# Substitutions in a nanobody designed against a MerR regulator

The starting design was a 114-residue nanobody modelled against a MerR regulatory protein from Cyanobacteriota, possibly a single domain of it. All structures and effects on binding described here were computed, and none was measured.

Target sequence: MLKIGEAAAKSGLPVKTIRYYDDIGLLAPTVERSQSGYRLFLPQVVDRLAFIKRAQSLGLSLEEVKEILAVHDRGVLPCETVKGQIQDKIAQITEQIEQLNTLRTELQSVLSQWQEPAPEFVETTICPNLEAKRSF

Starting nanobody: QVQLVESGGGLVQAEGSLRLSCLVSGDIDDLDEVGWYRQAPGKQREFVARIDDLGRTWYADSVRGRFTISKDNSKKTLYLQMGSLQPEDTAVYYCRLDDLYDYWGQGTQVTVSS

The two are predicted to dock like this:
């Protein structure tokens, strides 16, 4: 069994981070409390922490990581769960790319239609080139 | 550097009460996992009570129901409320930080007269 300082040294994670992961239930099967309340970790916690770090580096949330670990803790390889979460992440990124492309096209359109407004329009508009009713 | 200063000890009659305090100072953010220990003459230091960052508590069987641990992170102070004190509770009481750091206070003497 490892104390939290040893788990931190072996995983390269701060003690506070390991404490937080345990508090939210990510480490549950690899952690016990001594009679005096110290956290004691199975050696396997080091690989579990490395998995959490890797999954987060790919943009998975801690809730998504918790789902993966729950499948693993039931004795099942979580590869289908991981695949599904990665597919969802790719779809989200693809949607964001499409939204940014649409925005880029809108900005290009504003510039392609750019006109010099008459100075007196300051009394009725902020910037005619950006307003829904384009007045020049 | 972290420093721990215990206070609140003294002489008390059996069945009396005392409240111990431990002020923590130095380069520390929060009192995440902290506890009380005691050492009677001729005996090894023994666990009394512990409180974690979520407020969960652990007590030695000999003090359960009589002692209450608490903390105040804003004041960086750990407390031990001791009730129904018995002569067997006579000891030097120490506070301690998380096992990552082996920091102990100087202790405060509690003496329970019969």
């Amino acid at each position: 069994m490892l104390k939290i300082g040893e788990a931190a040294a072996k995983s390269g994670l701060p003690v506070k981070t390991i404490r937080y992961y345990d508090d939210i239930g990510l480490l549950a099967p690899t952690v016990e409390r001594s009679q005096s309340g110290y956290r004691l970790f199975l050696p396997q916690v080091v690989d579990r922490l490395a998995f959490i770090k890797r999954a987060q580096s790919l943009g998975l949330s801690l809730e998504e990581v918790k789902e993966i670990l729950a499948v693993h803790d039931r004795g099942v390889l979580p590869c289908e769960t991981v695949k599904g979460q990665i597919q969802d992440k790719i779809a989200q990124i693809t949607e964001q790319i499409e939204q940014l492309n649409t925005l880029r096209t809108e900005l290009q359109s504003v510039l392609s239609q750019w006109q010099e407004p008459a100075p007196e329009f300051v009394e009725t508009t902020i910037c005619p080139n950006l307003e829904a009713k384009r007045s020049f | 550097q972290v420093q721990l200063v215990e206070s609140g000890g003294g002489l008390v009659q059996a069945e009396g009460s005392l409240r111990l305090s431990c002020l923590v100072s130095g380069d520390i953010d929060d009192l995440d996992e902290v506890g009380w220990y005691r050492q009677a003459p001729g005996k090894q230091r023994e666990f009394v009570a512990r409180i974690d960052d979520l407020g969960r508590t652990w007590y030695a069987d000999s003090v359960r129901g009589r002692f209450t641990i608490s903390k105040d992170n804003s004041k960086k102070t750990l407390y031990l409320q001791m009730g129904s004190l018995q002569p067997e509770d006579t000891a030097v009481y120490y506070c301690r930080l998380d096992d990552l750091y082996d920091y102990w206070g100087q202790g405060t003497q509690v003496t329970v007269s019969s």

Residues are numbered sequentially along each chain, without an antibody numbering scheme. The nanobody presented acidic side chains to a largely basic surface. In CDR1, Asp29 paired with target Lys16, Asp32 with Arg19, and Glu33 with Arg33 and Arg39. In CDR2, Arg50 and Trp58 lay against the target's strand-and-loop segment from Arg33 to Tyr38. In CDR3, Leu100 touched target Val15 on a helix.

Each design was made from, and compared with, the best one so far, called the template.

## Design 1: D98Y and D99Y

Computationally, the binder carrying D98Y and D99Y bound unfavorably compared with the template. In CDR3, Asp98 had formed a salt bridge with target Arg19, while Asp99 rested against target Lys3 and Tyr38. The variant could not be placed reliably. Exchanging two negative charges for bulky rings may have suited this basic surface poorly.

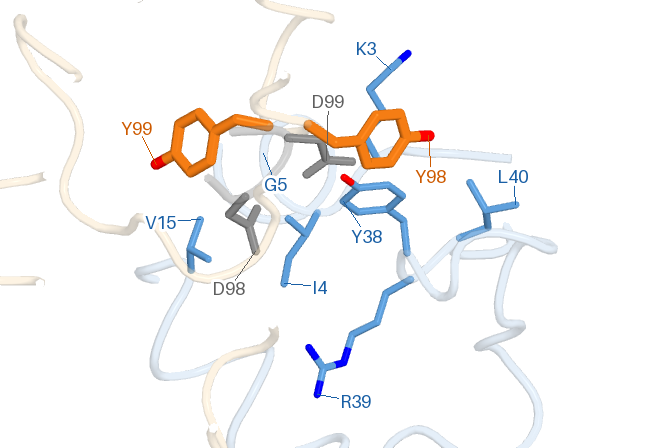
D98Y and D99Y near target Lys3 and Tyr38, with old side chains in gray, new ones in orange and target residues in blue. The close-ups each come from a single predicted structure, whose polar contacts are dashed; a bond that most other predictions lack is treated as absent in the text.

## Design 2: D32G and R50Q

Predicted binding after D32G and R50Q was weaker. The binder's Asp32 had both touched and ion-paired with target Arg19, and its Arg50 had lain against target Gly37 and Tyr38. No dependable pose emerged. Glycine cannot form that salt bridge and glutamine has less reach than arginine, so either could have contributed.

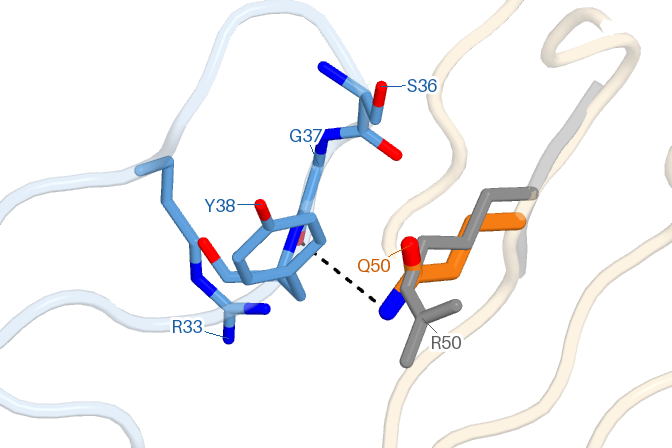
R50Q beside target Ser36, Gly37 and Tyr38.

## Design 3: R50S and W58S

In this binder, R50S and W58S reduced predicted binding. Together, Arg50 and Trp58 had covered target Arg33, Ser36, Gly37 and Tyr38. Two small serines probably left too little surface to cover that segment, although the variant's placement was too uncertain to show it.

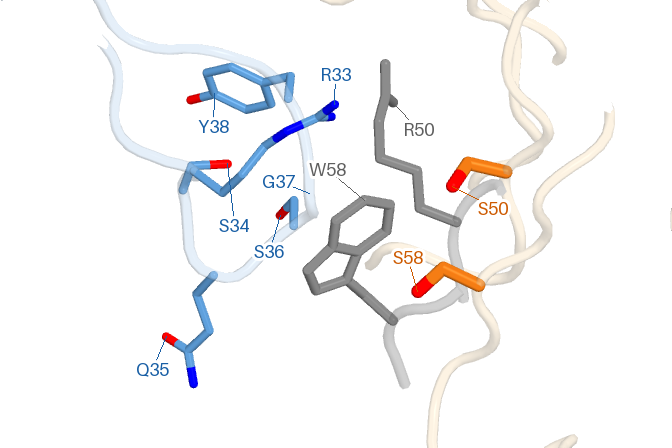
R50S and W58S along the target segment from Arg33 to Tyr38.

## Design 4: R56K and L100Y

With R56K and L100Y, the binder was computed to bind more favorably than the template. Arg56 in CDR2 had paired with target Asp23 but also sat near the like-charged target Arg33 and Arg39; Lys56 made no lasting contact. Tyr100 kept leucine's contact with target Val15. Less repulsion or a broader packing surface might explain the gain. Both substitutions entered the template.

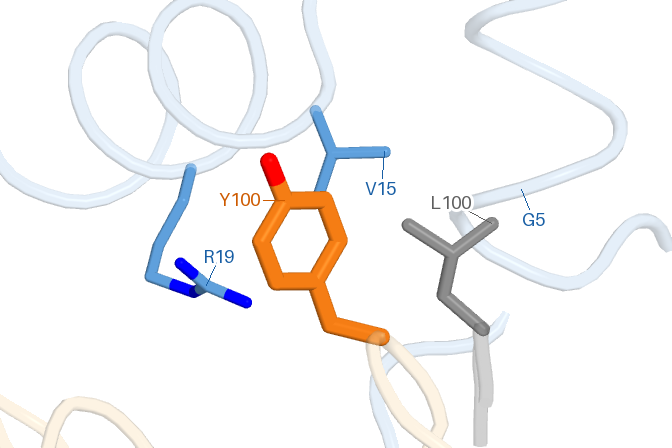
L100Y near target Gly5, Val15 and Arg19.

## Design 5: D53H and L54Y

Binding after D53H and L54Y was predicted to be much weaker. Asp53 in CDR2 had touched target Arg19 and paired with Arg39, despite lying near the target's acidic Asp23. The binder's Leu54 had rested against that same Asp23. No reliable pose was found, perhaps because an ion pair was lost while two rings crowded the loop.

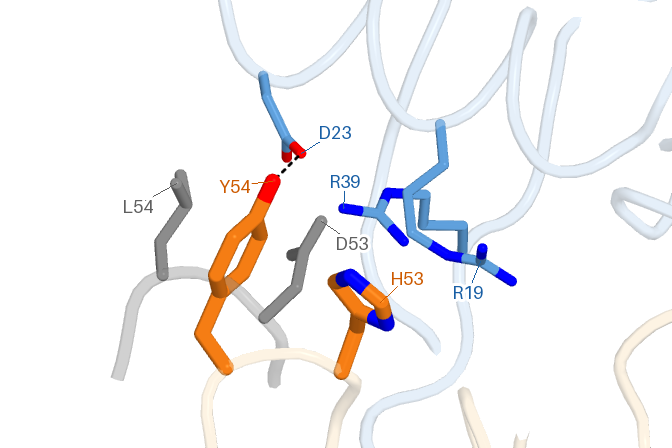
D53H and L54Y facing target Arg19, Asp23 and Arg39.

## Design 6: E33Y and D99L

E33Y and D99L sharply reduced modelled binding. In the current template, Glu33 bridged target Arg19 and Arg39, and Asp99 touched target Tyr38. The new contacts could not be established. Removing a carboxylate shared by two arginines was a plausible cause, but the leucine may also have mattered.

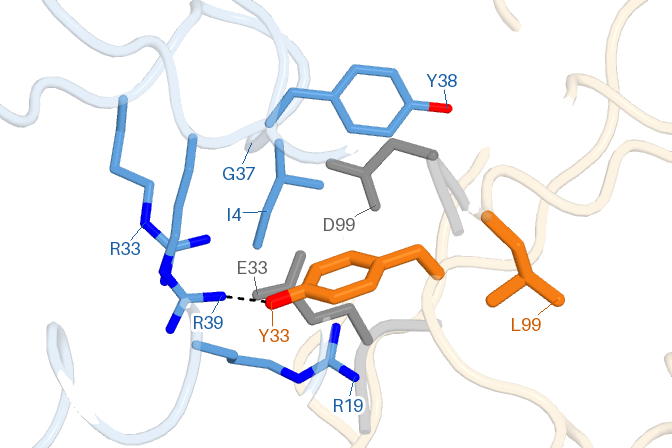
E33Y and D99L near target Arg19, Tyr38 and Arg39.

## Design 7: D53L and W58T

Computationally, the binder carrying D53L and W58T compared very unfavorably with the template. Leucine could not replace Asp53 in its salt bridge with target Arg39, and threonine offered much less surface than Trp58 had laid over target Arg33, Ser36 and Gly37. With the pose unresolved, both losses remained possible explanations.

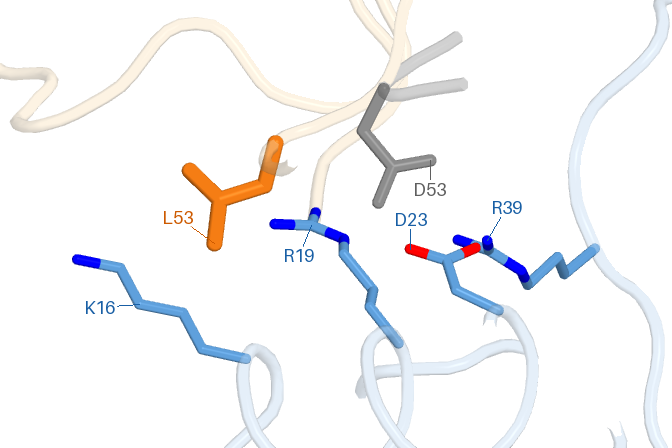
D53L near target Arg19, Asp23 and Arg39.

## Design 8: L54R and Y100L

Predicted binding after L54R and Y100L was far weaker. Leu54 had touched target Asp23, and Tyr100 target Val15. An arginine might pair with Asp23, but it would also add positive charge near the target's arginines, while the return to leucine removed a ring from CDR3. No trustworthy pose was available to test either idea.

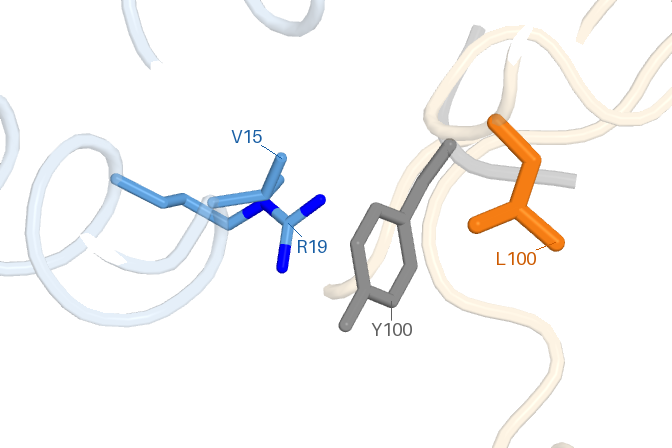
Y100L beside target Val15 and Arg19.

## Design 9: D52E and D98E

In this binder, D52E and D98E lowered predicted binding. Asp52 in CDR2 had paired with target Arg33, whereas Asp98 no longer had a steady partner in the template. Both substitutions preserved charge and added one methylene group, yet the placement became uncertain. This suggested that side-chain length mattered at one or both positions.

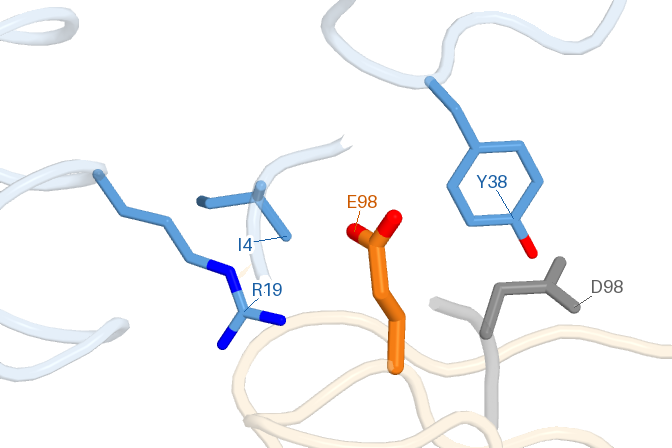
D98E near target Ile4, Arg19 and Tyr38.

## Design 10: D53I and Y100N

The binder with D53I and Y100N was modelled as binding far less favorably than the template, and had no convincing pose. Isoleucine removed the charge with which Asp53 had engaged target Arg39. Asparagine, small and polar, was probably a poorer neighbor than Tyr100 for the nonpolar target Val15.

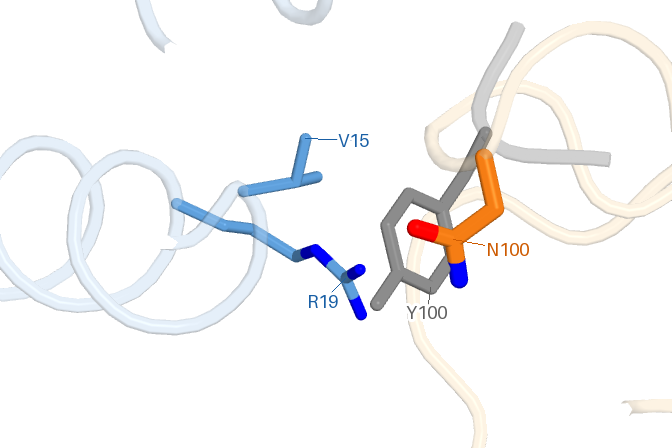
D53I's partner substitution, Y100N, beside target Val15 and Arg19.

## Design 11: D99Q and Y100F

Binding after D99Q and Y100F was expected to be much weaker. Asp99 had touched target Tyr38, and Tyr100 target Val15. The changes were chemically modest, removing a charge and a hydroxyl group, but the variant could not be positioned with confidence. The earlier contacts did not explain so large a loss.

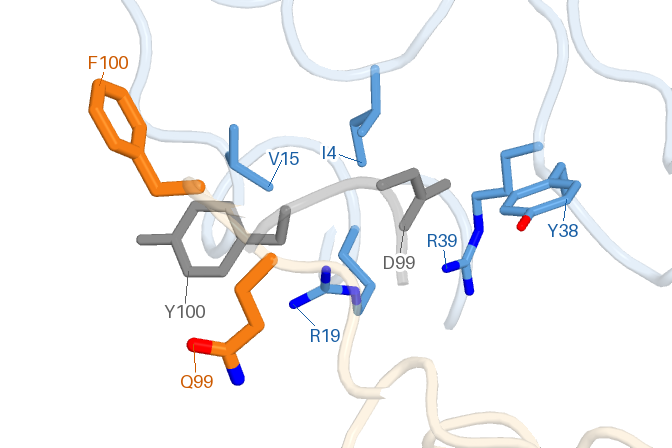
D99Q and Y100F near target Val15 and Tyr38, with the variant superposed on the earlier design's pose.

## Design 12: D52E and W58K

D52E and W58K greatly reduced computed binding. The binder's Asp52 and Trp58 had both engaged target Arg33, one by charge and the other by packing. Lysine replaced a broad ring with a flexible, positive chain that Arg33 might repel, and glutamate may have misplaced the neighboring carboxylate. The pose remained undetermined.

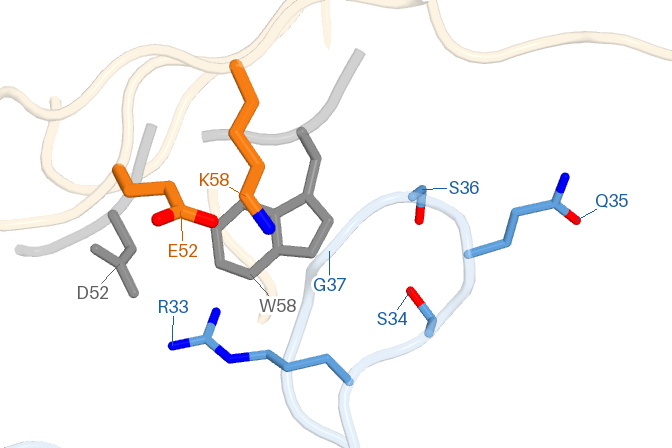
D52E and W58K near target Arg33, Ser36 and Gly37.

## Design 13: L54R and W58Y

Computationally, the binder carrying L54R and W58Y bound much less well than the template and lacked a dependable pose. Leu54 had touched target Asp23, and Trp58 had covered target Arg33, Ser36 and Gly37. Tyrosine preserved an aromatic ring, but L54R had also accompanied a large loss in design 8, so tyrosine's own effect was unclear.

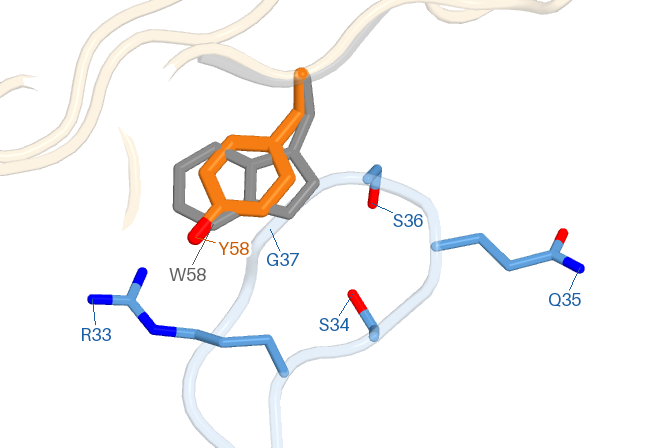
W58Y beside target Arg33, Ser36 and Gly37, with the variant superposed on the earlier design's pose.

## Design 14: R50Y and D53E

Predicted binding after R50Y and D53E was much stronger. Tyr50 retained arginine's contacts with target Gly37 and Tyr38 and added Ser36. A flat, neutral ring plausibly fitted this segment better than a positive side chain. Glu53 kept the contact with target Arg19 and the salt bridge with Arg39, and now also touched the like-charged target Asp23.

Other contacts shifted too. The binder's Asp98 gained a backbone hydrogen bond with target Arg19, and Asp99 a salt bridge with it. The binder's Tyr37, Arg96 and Asp99 lost contact with target Tyr38, and Arg96 now lay near target Lys3. This design became the template.

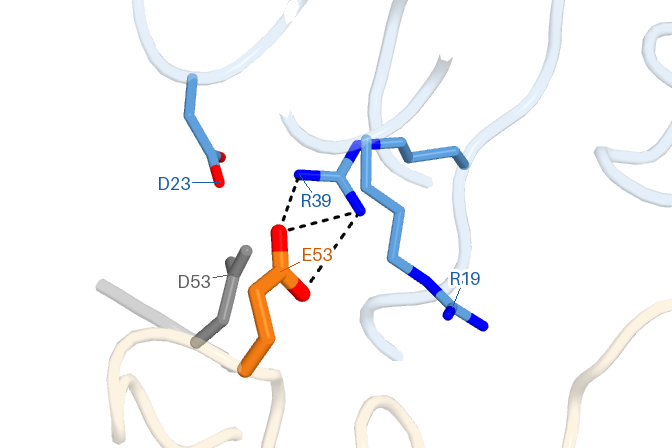
D53E among target Arg19, Asp23 and Arg39.

## Design 15: D29W and L54V

In this binder, D29W and L54V markedly reduced predicted binding. Asp29 by now only grazed target Lys16, while Leu54 still rested against target Asp23. Tryptophan may have been too bulky for CDR1, or valine too short to maintain the CDR2 contact. Without a reliable pose, these possibilities could not be separated.

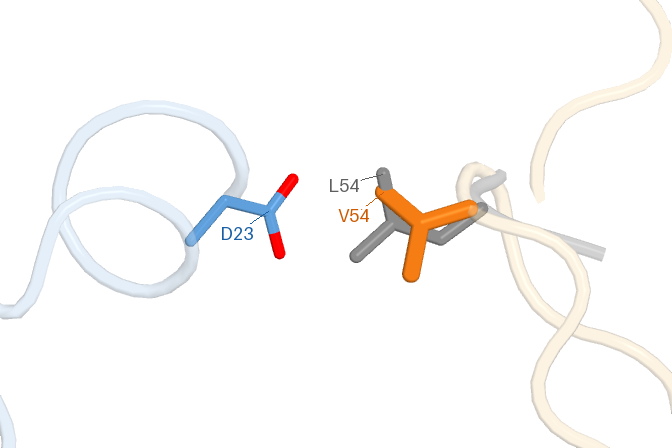
L54V next to target Asp23.

## Design 16: R96L and D98V

With R96L and D98V, the binder compared favorably with the template in computed binding. Leu96 made no steady target contact, but it removed the positive charge that had sat near target Lys3, a plausible source of the gain. Val98 preserved the hydrogen bond with target Arg19, which used the backbone and needed no acidic side chain. Both substitutions were carried forward.

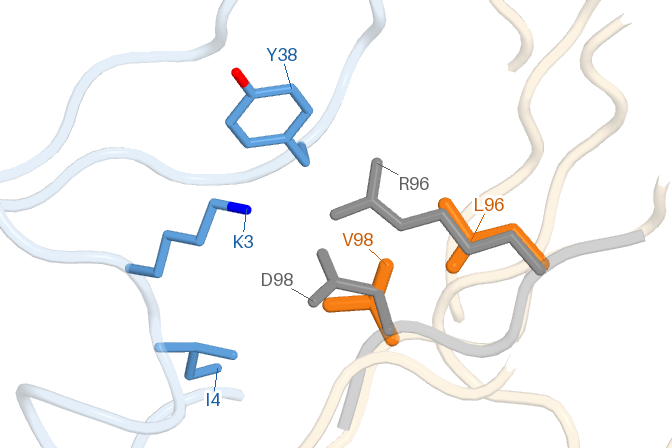
R96L and D98V near target Lys3, Ile4 and Tyr38.

## Design 17: E33D and E53D

Predicted binding after E33D and E53D was about the same. The binder's Asp33 still paired with target Arg19 and Arg39, and Asp53 with Arg39. Packing between position 53 and target Asp23 was lost, as was the salt bridge from binder Asp99 to target Arg19. Charge appeared more important than length here, hinting that Tyr50 had supplied much of the gain in design 14. The template was retained.

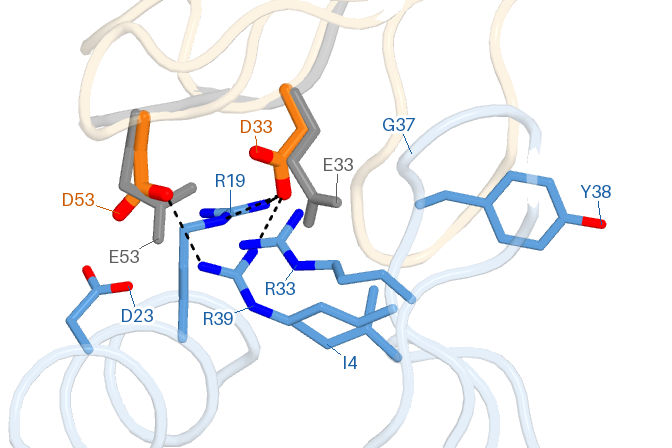
E33D and E53D near target Arg19, Asp23 and Arg39.

## Design 18: D30E and E53Q

D30E and E53Q reduced modelled binding. Asp30 in CDR1 had paired with target Lys16, which Glu30 scarcely reached. Gln53 hydrogen-bonded to target Asp23 instead of repelling it, but gave up the Arg39 salt bridge and the Arg19 contact. The two lost ion pairs apparently outweighed both that relief and a new pair between binder Glu33 and target Arg33.

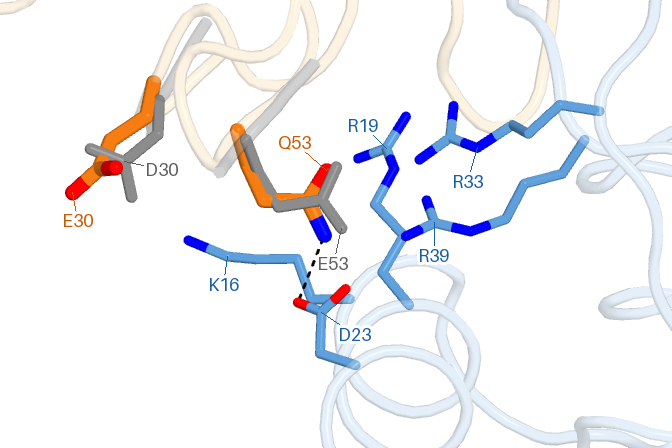
D30E and E53Q near target Lys16, Asp23 and Arg39.

## What the predictions favored

Design 16 was the best overall, with a confidently modelled interface and far stronger predicted binding than the start. It carried R50Y, D53E, R56K, R96L, D98V and L100Y.

Final nanobody: QVQLVESGGGLVQAEGSLRLSCLVSGDIDDLDEVGWYRQAPGKQREFVAYIDELGKTWYADSVRGRFTISKDNSKKTLYLQMGSLQPEDTAVYYCLLVDYYDYWGQGTQVTVSS

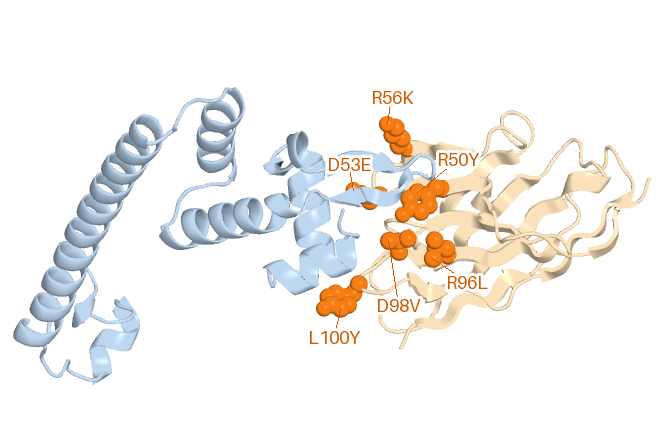
The final complex, with the target in pale blue, the binder in pale orange and side chains differing from the start as orange spheres.

Because substitutions came in pairs, preferences at single positions remained inferences. Above all, the predictions favored acidic side chains facing the target's basic residues. Binder Asp30 and Asp32 engaged target Lys16, while binder Asp32, Glu33 and Asp99 engaged target Arg19. Binder Glu33 and Glu53 paired with target Arg39, Asp52 with Arg33, and Asp102 with Lys3. Aspartate served about as well as glutamate at positions 33 and 53, whereas designs with glutamate at 30 or 52 fared worse.

Packing came from the binder's Phe47, Tyr50 and Trp58 over the target segment from Arg33 to Tyr38, from Leu54 against target Asp23, and from Tyr100 against target Ala8, Ala9 and Val15. Neutral aliphatic residues suited binder positions 96 and 98.

The predictions argued against placing arginine close to the target's positive charges, neutralizing binder positions 32, 33, 53 or 99, and replacing Leu54, Trp58 or Tyr100.